The binder covers a surface of sequestosome-1-like isoform X2, from Syngnathinae, made up of a strand near the N-terminus, a largely hydrophobic helix face, and neighbouring loops that carry charged residues.

Target sequence: MVARRISLKMVVKAYLLAEDEAVKEIHKFPFVCEEEWDAPTTVYELRQTISMRFFDEEDTAFEMFYRDGEGNLVAISSYEDLMMGVACMKDDLFLVDIKGTVIEDHF

The binder is a nanobody (VHH), numbered sequentially along its chain rather than by an antibody scheme.

Starting sequence: EVQLVESGGGLVQTGGSLRLSCTASGSISSFLIIGWYRQVPGTQYELVAGIFSNGFINYEDSVKGRFTISRDNAKNTLYLQMNSLKPEDTGMYYCAGILKATAGSSWGQGTQVTVSS

All structures and binding outcomes described here are computed, not measured. Each mutant is made from the working design, the best so far, and compared with it.

Leu32Ile + Ser53Arg + Ala103Lys alters all three binding loops where they meet the target helix. Leu32 in CDR1 rests on target Met83, Val86 and Ala87, Ser53 in CDR2 grazes target Ala87, and Ala103 in CDR3 lies against target Tyr79 and Met83. The variant shows poorer predicted binding and is dropped. It yields no reliable pose, so contacts cannot explain the loss.

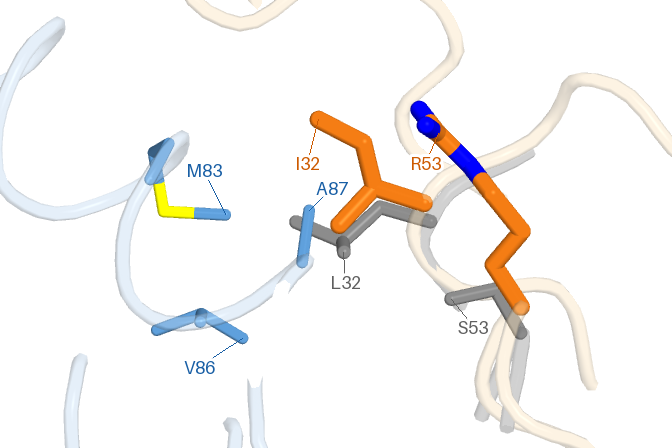
Leu32Ile and Ser53Arg beside target Met83, Val86 and Ala87, with old side chains gray, new ones orange and target residues blue. Only one of the repeated predictions is pictured each time, with dashes for its possible hydrogen bonds; only those that persist from model to model count as bonds in the text.

In Leu32Met + Phe56Tyr + Ala96Phe, the original leucine touches the target helix, Phe56 lies on target Asp91 and Asp92, and Ala96 meets target Ile6. Following these changes, the complex is predicted to be far less stable, and the starting design stays. The binder cannot be placed with confidence, which leaves the cause open.

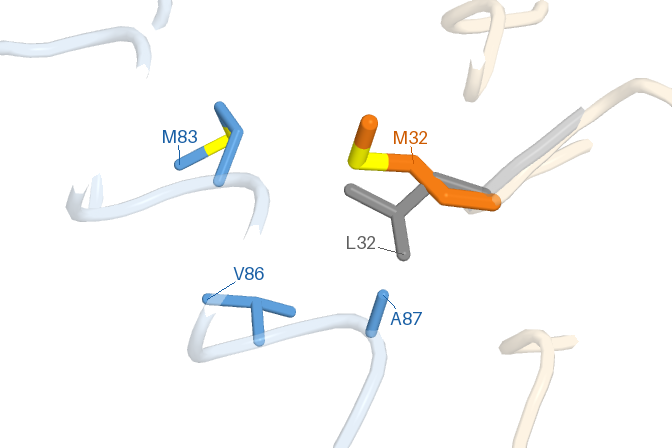
Leu32Met near target Met83, Val86 and Ala87, with the variant laid onto the earlier design's pose.

Asn54Ser + Ala103Leu + Gly104Ala replaces an asparagine hydrogen-bonded to the backbone of target Met89 and Asp91, an alanine on target Tyr79 and Met83, and a glycine with no lasting contact. Against the working design, this mutant is computed to be better, and all three changes are kept. Ser54 retains the bond to target Met89, touches Cys88 and bonds backbone to backbone with Ala87, whose backbone also bonds to binder Ser53. Leu103 covers target Tyr79 and Glu80, while Ala104 brushes target Glu35. The smaller serine may seat CDR2 closer to the helix end, and the leucine may bury more surface, but their contributions cannot be separated.

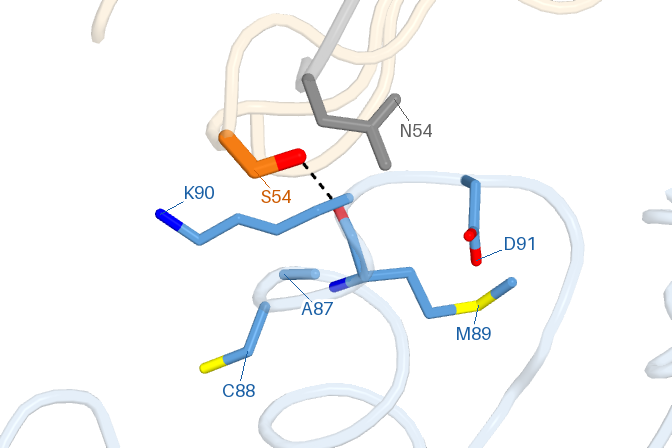
Asn54Ser beside the target stretch from Ala87 to Asp91.

Ser53Val + Gly97Ile + Ser105Arg involves Ser53, bonded to the backbone of target Ala87, Gly97, which grazes target Ile6, and Ser105, which touches Ile6 and hydrogen-bonds to target Glu35. The variant shows much poorer predicted binding and is set aside. Arg105 makes a salt bridge with target Glu35 and a hydrogen bond to Tyr79, but binder Ile33, Tyr37 and Ile98 lose hold of target Leu8, Ser7 and Ile6, respectively. The added bulk probably pushes the binder off this strand.

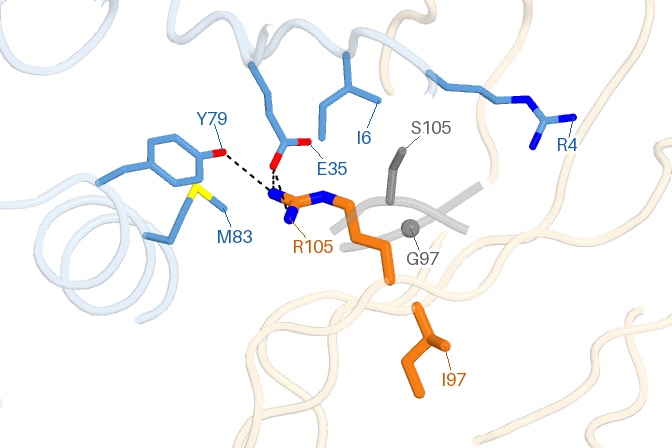
Ser105Arg and Gly97Ile with target Arg4, Ile6, Glu35, Tyr79 and Met83.

Phe56Asp + Asn58Asp + Ile98Phe replaces a ring lying along target Lys90, Asp91 and Asp92, an asparagine just reaching target Lys9, and an isoleucine on target Ile6. With these changes the modelled complex is far less stable, so none is kept. Phe98 spans target Ile6, Glu35, Tyr79 and Met83, but Asp56 hardly meets the loop and Asp58 sits near target Asp92. Lost ring packing and repulsion between carboxylates are likely causes.

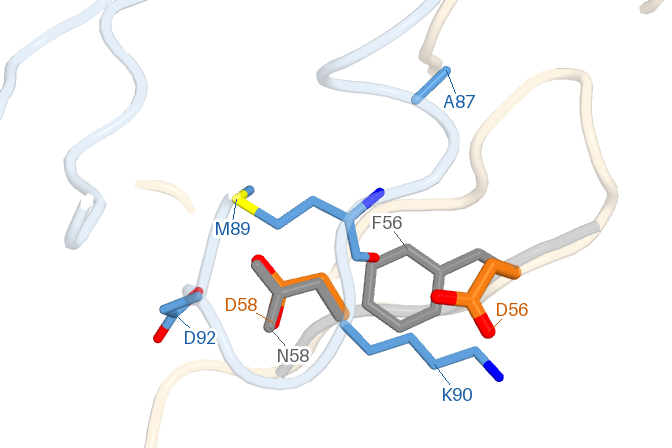
Phe56Asp and Asn58Asp near target Met89, Lys90 and Asp92, with the old binder laid onto the new pose.

Ser53Asp + Phe56Leu changes the serine bonded to target Ala87 and the ring along target Lys90 to Asp92. Compared with the working design, the mutant is predicted to be worse and is discarded. Asp53 finds no steady partner, Leu56 touches only target Met89, and binder Ser54 loses its contacts with target Ala87, Cys88 and Met89. CDR2 appears to loosen beyond the changed positions.

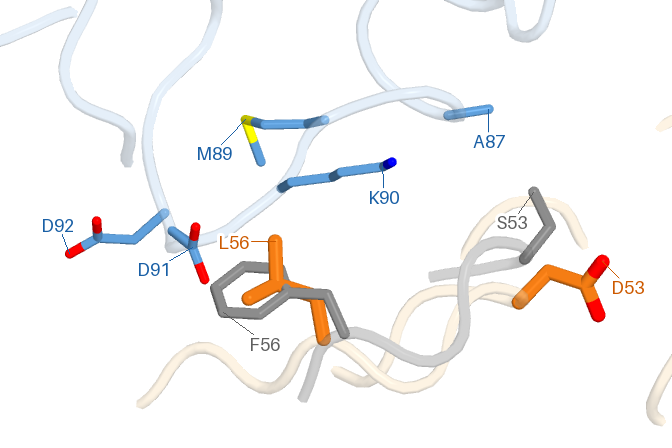
Phe56Leu and Ser53Asp beside target Ala87 and Met89 to Asp92.

Leu32Pro + Ile33Trp falls within CDR1, where Leu32 now contacts target Met83, Met84 and Ala87, and Ile33 contacts target Leu8. The variant shows weaker computed binding and is not kept. Pro32 sits on target Val86 and Ala87, and Trp33 still reaches only target Leu8. Binder Ser53 and Ser54 lose their bonds to target Ala87, suggesting that the shape of CDR1 affects how CDR2 sits.

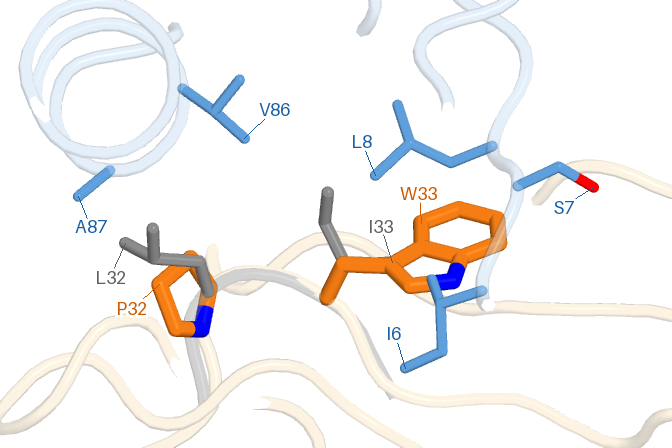
Leu32Pro and Ile33Trp near target Leu8, Val86 and Ala87, with the old binder laid onto the new pose.

Phe52Leu + Phe56Arg + Ile98Met replaces residues resting on target Val86, the Lys90 to Asp92 loop and Ile6, respectively. Following these changes, the complex is expected to be less stable, and the working design stands. Leu52 moves to target Leu8, Arg56 forms a salt bridge with target Asp92, and Met98 touches target Ile6 and Glu35. The CDR2 bonds to target Ala87 disappear, a loss that may outweigh the new charge pair.

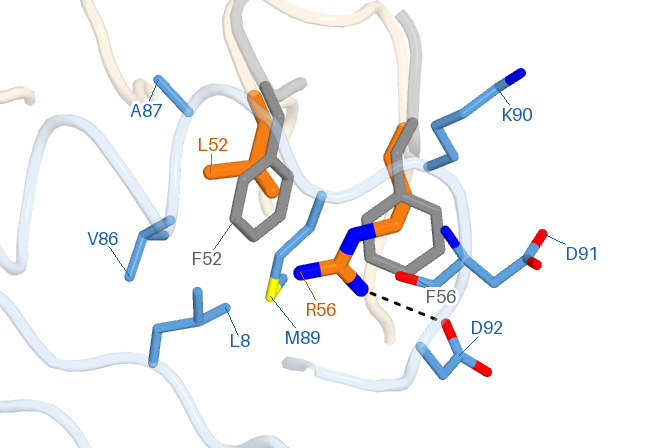
Phe56Arg and Phe52Leu with target Leu8, Val86, Ala87 and Met89 to Asp92.

Leu32Ile + Phe52Asn + Gly97Pro affects the leucine on the target helix, the ring on target Val86 and the glycine skimming target Ile6. Against the working design, the prediction is far worse, and the mutant is dropped. The pose shifts: Asn52 hydrogen-bonds to the backbone of target Val86, Ala87 and Met89, while binder Ile33 leaves target Leu8 and binder Tyr37 loses its bond to target Ser7. The new polar contacts seem to come at the expense of the strand, though the proline could also distort CDR3.

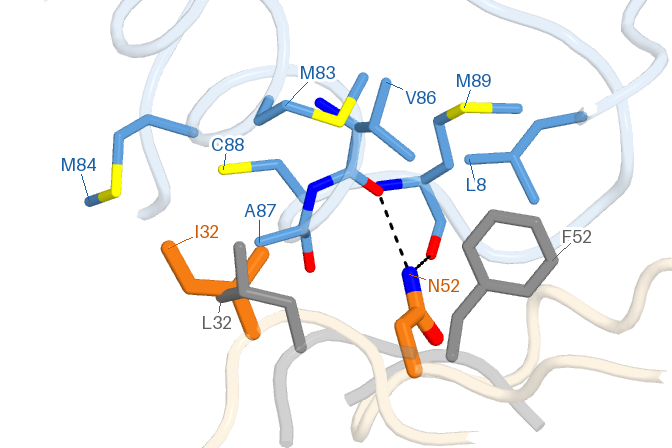
Phe52Asn and Leu32Ile among target Leu8, Met83, Met84 and Val86 to Met89.

Ser54Phe + Phe56Tyr + Ile98Val changes the serine tucked against target Ala87, Cys88 and Met89, the ring on the adjoining loop, and the isoleucine on target Ile6. The variant shows much poorer predicted binding and is set aside. No dependable pose emerges, so crowding by a phenyl ring in the serine's place is only a plausible guess.

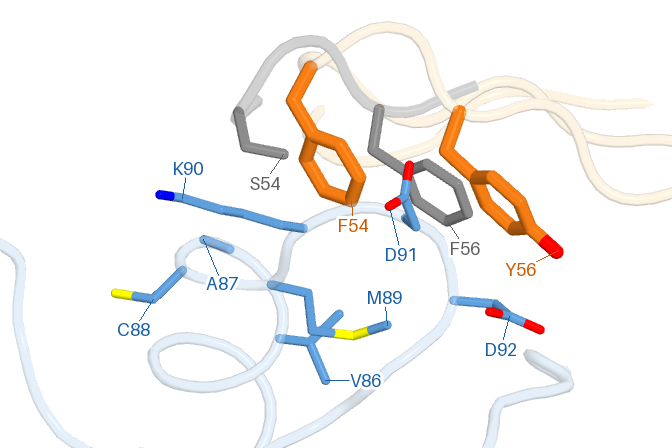
Ser54Phe and Phe56Tyr beside target Val86 to Asp92.

In Leu32Val + Phe52Tyr, the outgoing leucine touches target Met83, Met84 and Ala87, and the phenylalanine touches target Val86. After these changes the modelled complex is less stable, and the pair is not carried forward. Val32 meets target Val86, while Tyr52 lies against target Leu8 and Met89 and bonds to the Lys9 backbone. Binder Ser54 loses its hold on the helix end, perhaps because the new hydroxyl draws CDR2 toward the strand.

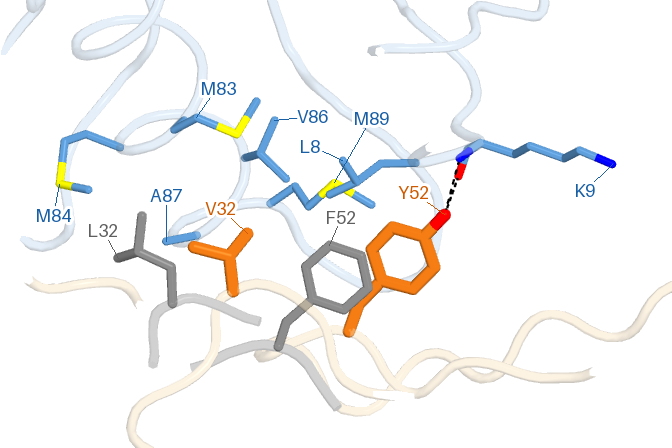
Phe52Tyr and Leu32Val with target Leu8, Lys9, Val86 and Met89.

Leu32Phe + Ile98His puts rings in place of the aliphatic side chains on the target helix and target Ile6. Relative to the working design, the mutant is computed to be far worse and is discarded. Its placement on the target is too uncertain for contacts to supply a reason.

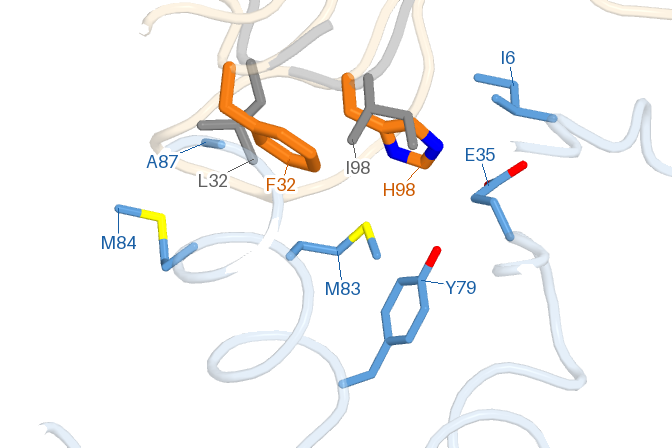
Ile98His and Leu32Phe near target Ile6, Glu35, Tyr79, Met83, Met84 and Ala87.

Leu32Ile + Ser54Tyr + Phe56Arg replaces the leucine on the target helix, the serine bonded to target Ala87 and Met89, and the ring along target Lys90 to Asp92. The variant shows far weaker predicted binding, leaving the working design in place. Ile32 stays on the helix, and Arg56 bonds to the backbone of target Asp91 and Asp92. Tyr54 touches target Ala87 and Cys88 without the serine's hydrogen bonds, which supports the idea that this spot suits a small residue.

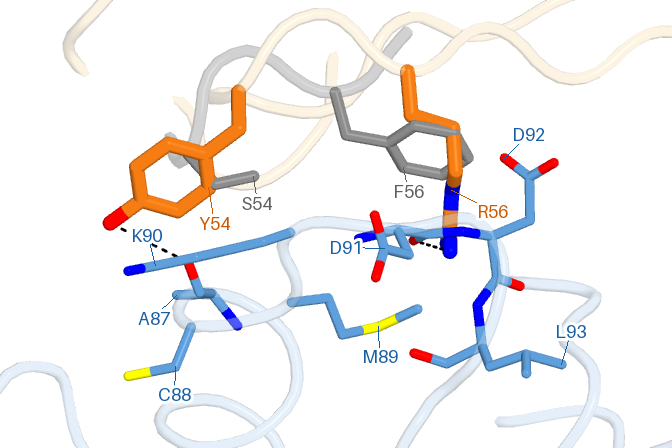
Phe56Arg and Ser54Tyr beside target Ala87 to Leu93.

Leu32Val + Phe56Tyr + Asn58Arg changes the leucine on target Met83, Met84 and Ala87, the ring along target Lys90 to Asp92, and the asparagine grazing target Lys9. Following these changes, the complex is predicted to be more stable, and the mutant becomes the working design. Val32 covers target Met83, Val86 and Ala87. Tyr56 keeps the ring contacts and adds hydrogen bonds to target Asp92, while Arg58 forms a salt bridge with that aspartate and bonds to the target Lys9 backbone. A positive charge plausibly suits a site where aspartate met a like charge, although no change is tested alone.

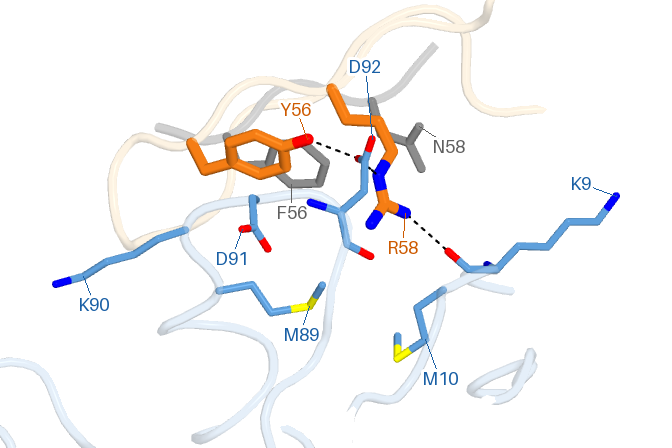
Phe56Tyr and Asn58Arg with target Lys9, Met10 and Met89 to Asp92.

Tyr56Phe + Lys100Ser + Leu103Phe involves the tyrosine bonded to target Asp92, a lysine now resting on target Met84, and the leucine on target Tyr79, Glu80 and Met83. Against the working design, the mutant is computed to be about equivalent and is not adopted. Phe56 still lies on the loop without hydrogen bonds, Ser100 loses contact, and Phe103 extends to target Met84. Either gains and losses cancel, or the hydroxyl and the lysine contribute little.

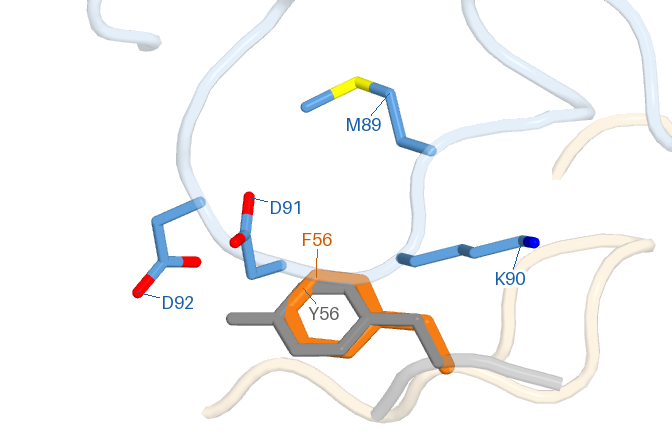
Tyr56Phe beside target Met89, Lys90, Asp91 and Asp92.

Leu99Pro + Ala104Arg lies in CDR3, where Leu99 has no persistent contact and Ala104 only brushes target Glu35. The variant shows better predicted binding, and both changes join the working design. Arg104 hydrogen-bonds to the backbone of target Trp37, while Pro99 remains off the target. The arginine may suit this acidic target loop, and the proline may stiffen CDR3, so either could account for the gain.

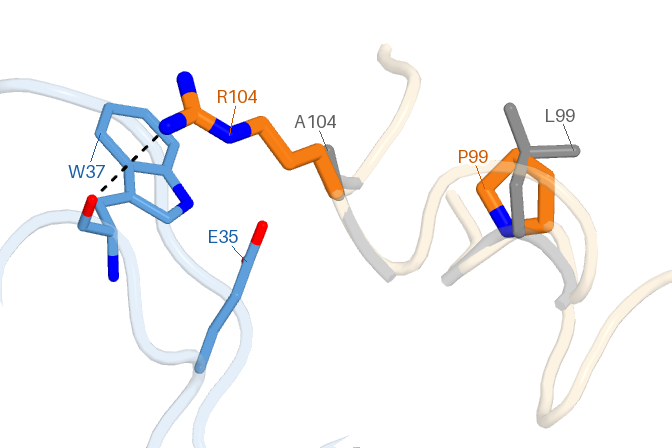
Ala104Arg and Leu99Pro with target Glu35 and Trp37.

Ile33Leu + Phe52Leu + Leu103Ile exchanges hydrophobic residues: Ile33 touches target Leu8, Phe52 target Val86 and Met89, and Leu103 target Glu80 and Met83. With these changes the complex is predicted to be less stable, so none is kept. Leu52 and Ile103 retain their predecessors' partners, but Leu33 leaves target Leu8 and scarcely reaches Ile6. Isoleucine's branching may matter here, as may the larger surface of the lost ring.

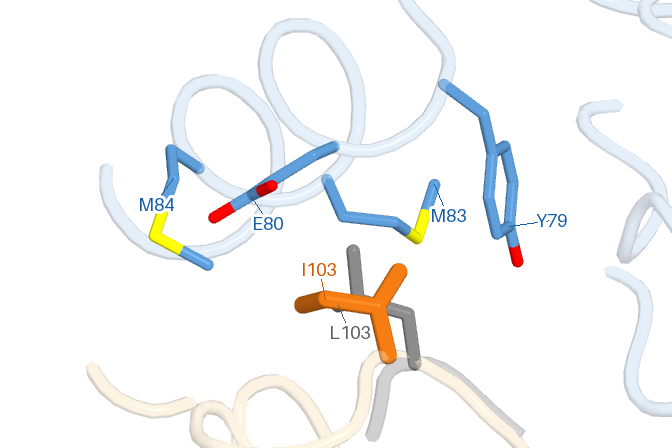
Leu103Ile against target Tyr79, Glu80, Met83 and Met84.

Val32Leu + Ile33Trp enlarges the valine on target Val86 and Ala87 and the isoleucine on target Leu8. Compared with the working design, the prediction is worse, and the mutant is dropped. Leu32 meets target Met83 and Ala87, and Trp33 covers target Ile6 and Leu8. These contacts do not explain the loss, though leucine served in earlier working designs, which makes tryptophan the likelier cause.

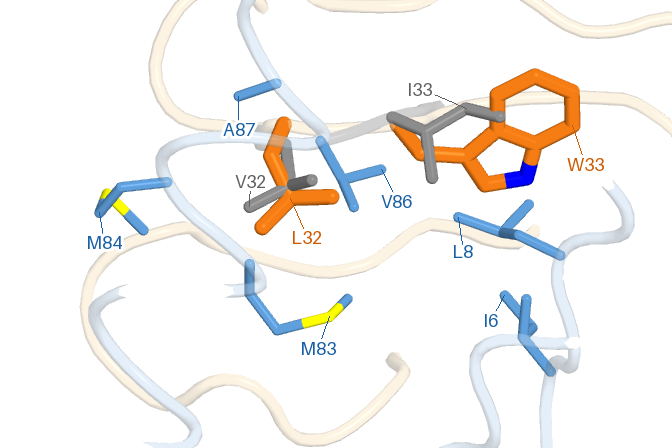
Val32Leu and Ile33Trp among target Ile6, Leu8, Met83, Val86 and Ala87.

The best design overall is Leu32Val + Asn54Ser + Phe56Tyr + Asn58Arg + Leu99Pro + Ala103Leu + Gly104Arg. It is predicted to bind far better than the start, and its interface is modelled with confidence.

Final sequence: EVQLVESGGGLVQTGGSLRLSCTASGSISSFVIIGWYRQVPGTQYELVAGIFSSGYIRYEDSVKGRFTISRDNAKNTLYLQMNSLKPEDTGMYYCAGIPKATLRSSWGQGTQVTVSS

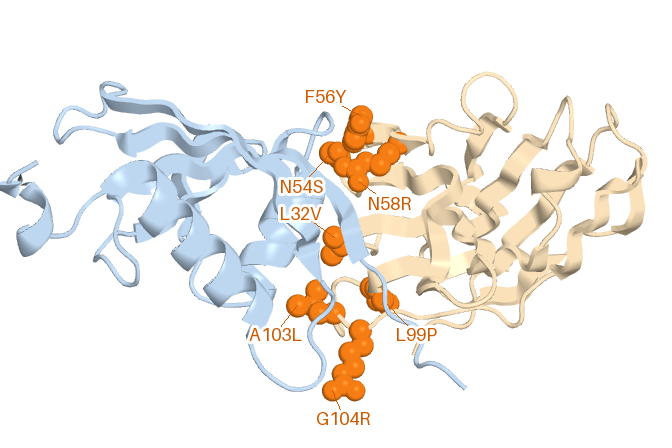
The whole final complex, with the target pale blue, the binder pale orange and side chains that differ from the start as orange spheres.

The predictions favor a binder that holds the target's strand, helix and loops together. Along the N-terminal stretch, binder Tyr37, Tyr45, Ile98 and Trp107 cover target Arg4 to Ile6, and Ile33 meets target Leu8. The helix suits hydrophobic partners: valine or leucine at binder position 32, phenylalanine at 52, and leucine or possibly phenylalanine at 103. At the helix end, a small serine at 54 bonds to the target backbone. Target Asp92 is best matched by an aromatic ring at 56 and arginine at 58, and the target loop around Glu35 and Trp37 by binder Arg104 and Ser105.

The predictions disfavor mutants with large rings at binder position 33 or 54, acids in CDR2, replacements for Phe52, or extra bulk at 96, 97 and 105 near target Ile6, although each was tested only alongside other changes. Above all, they suggest avoiding a new salt bridge or hydrogen bond that costs packing on the strand or the close fit of CDR2 at the helix end.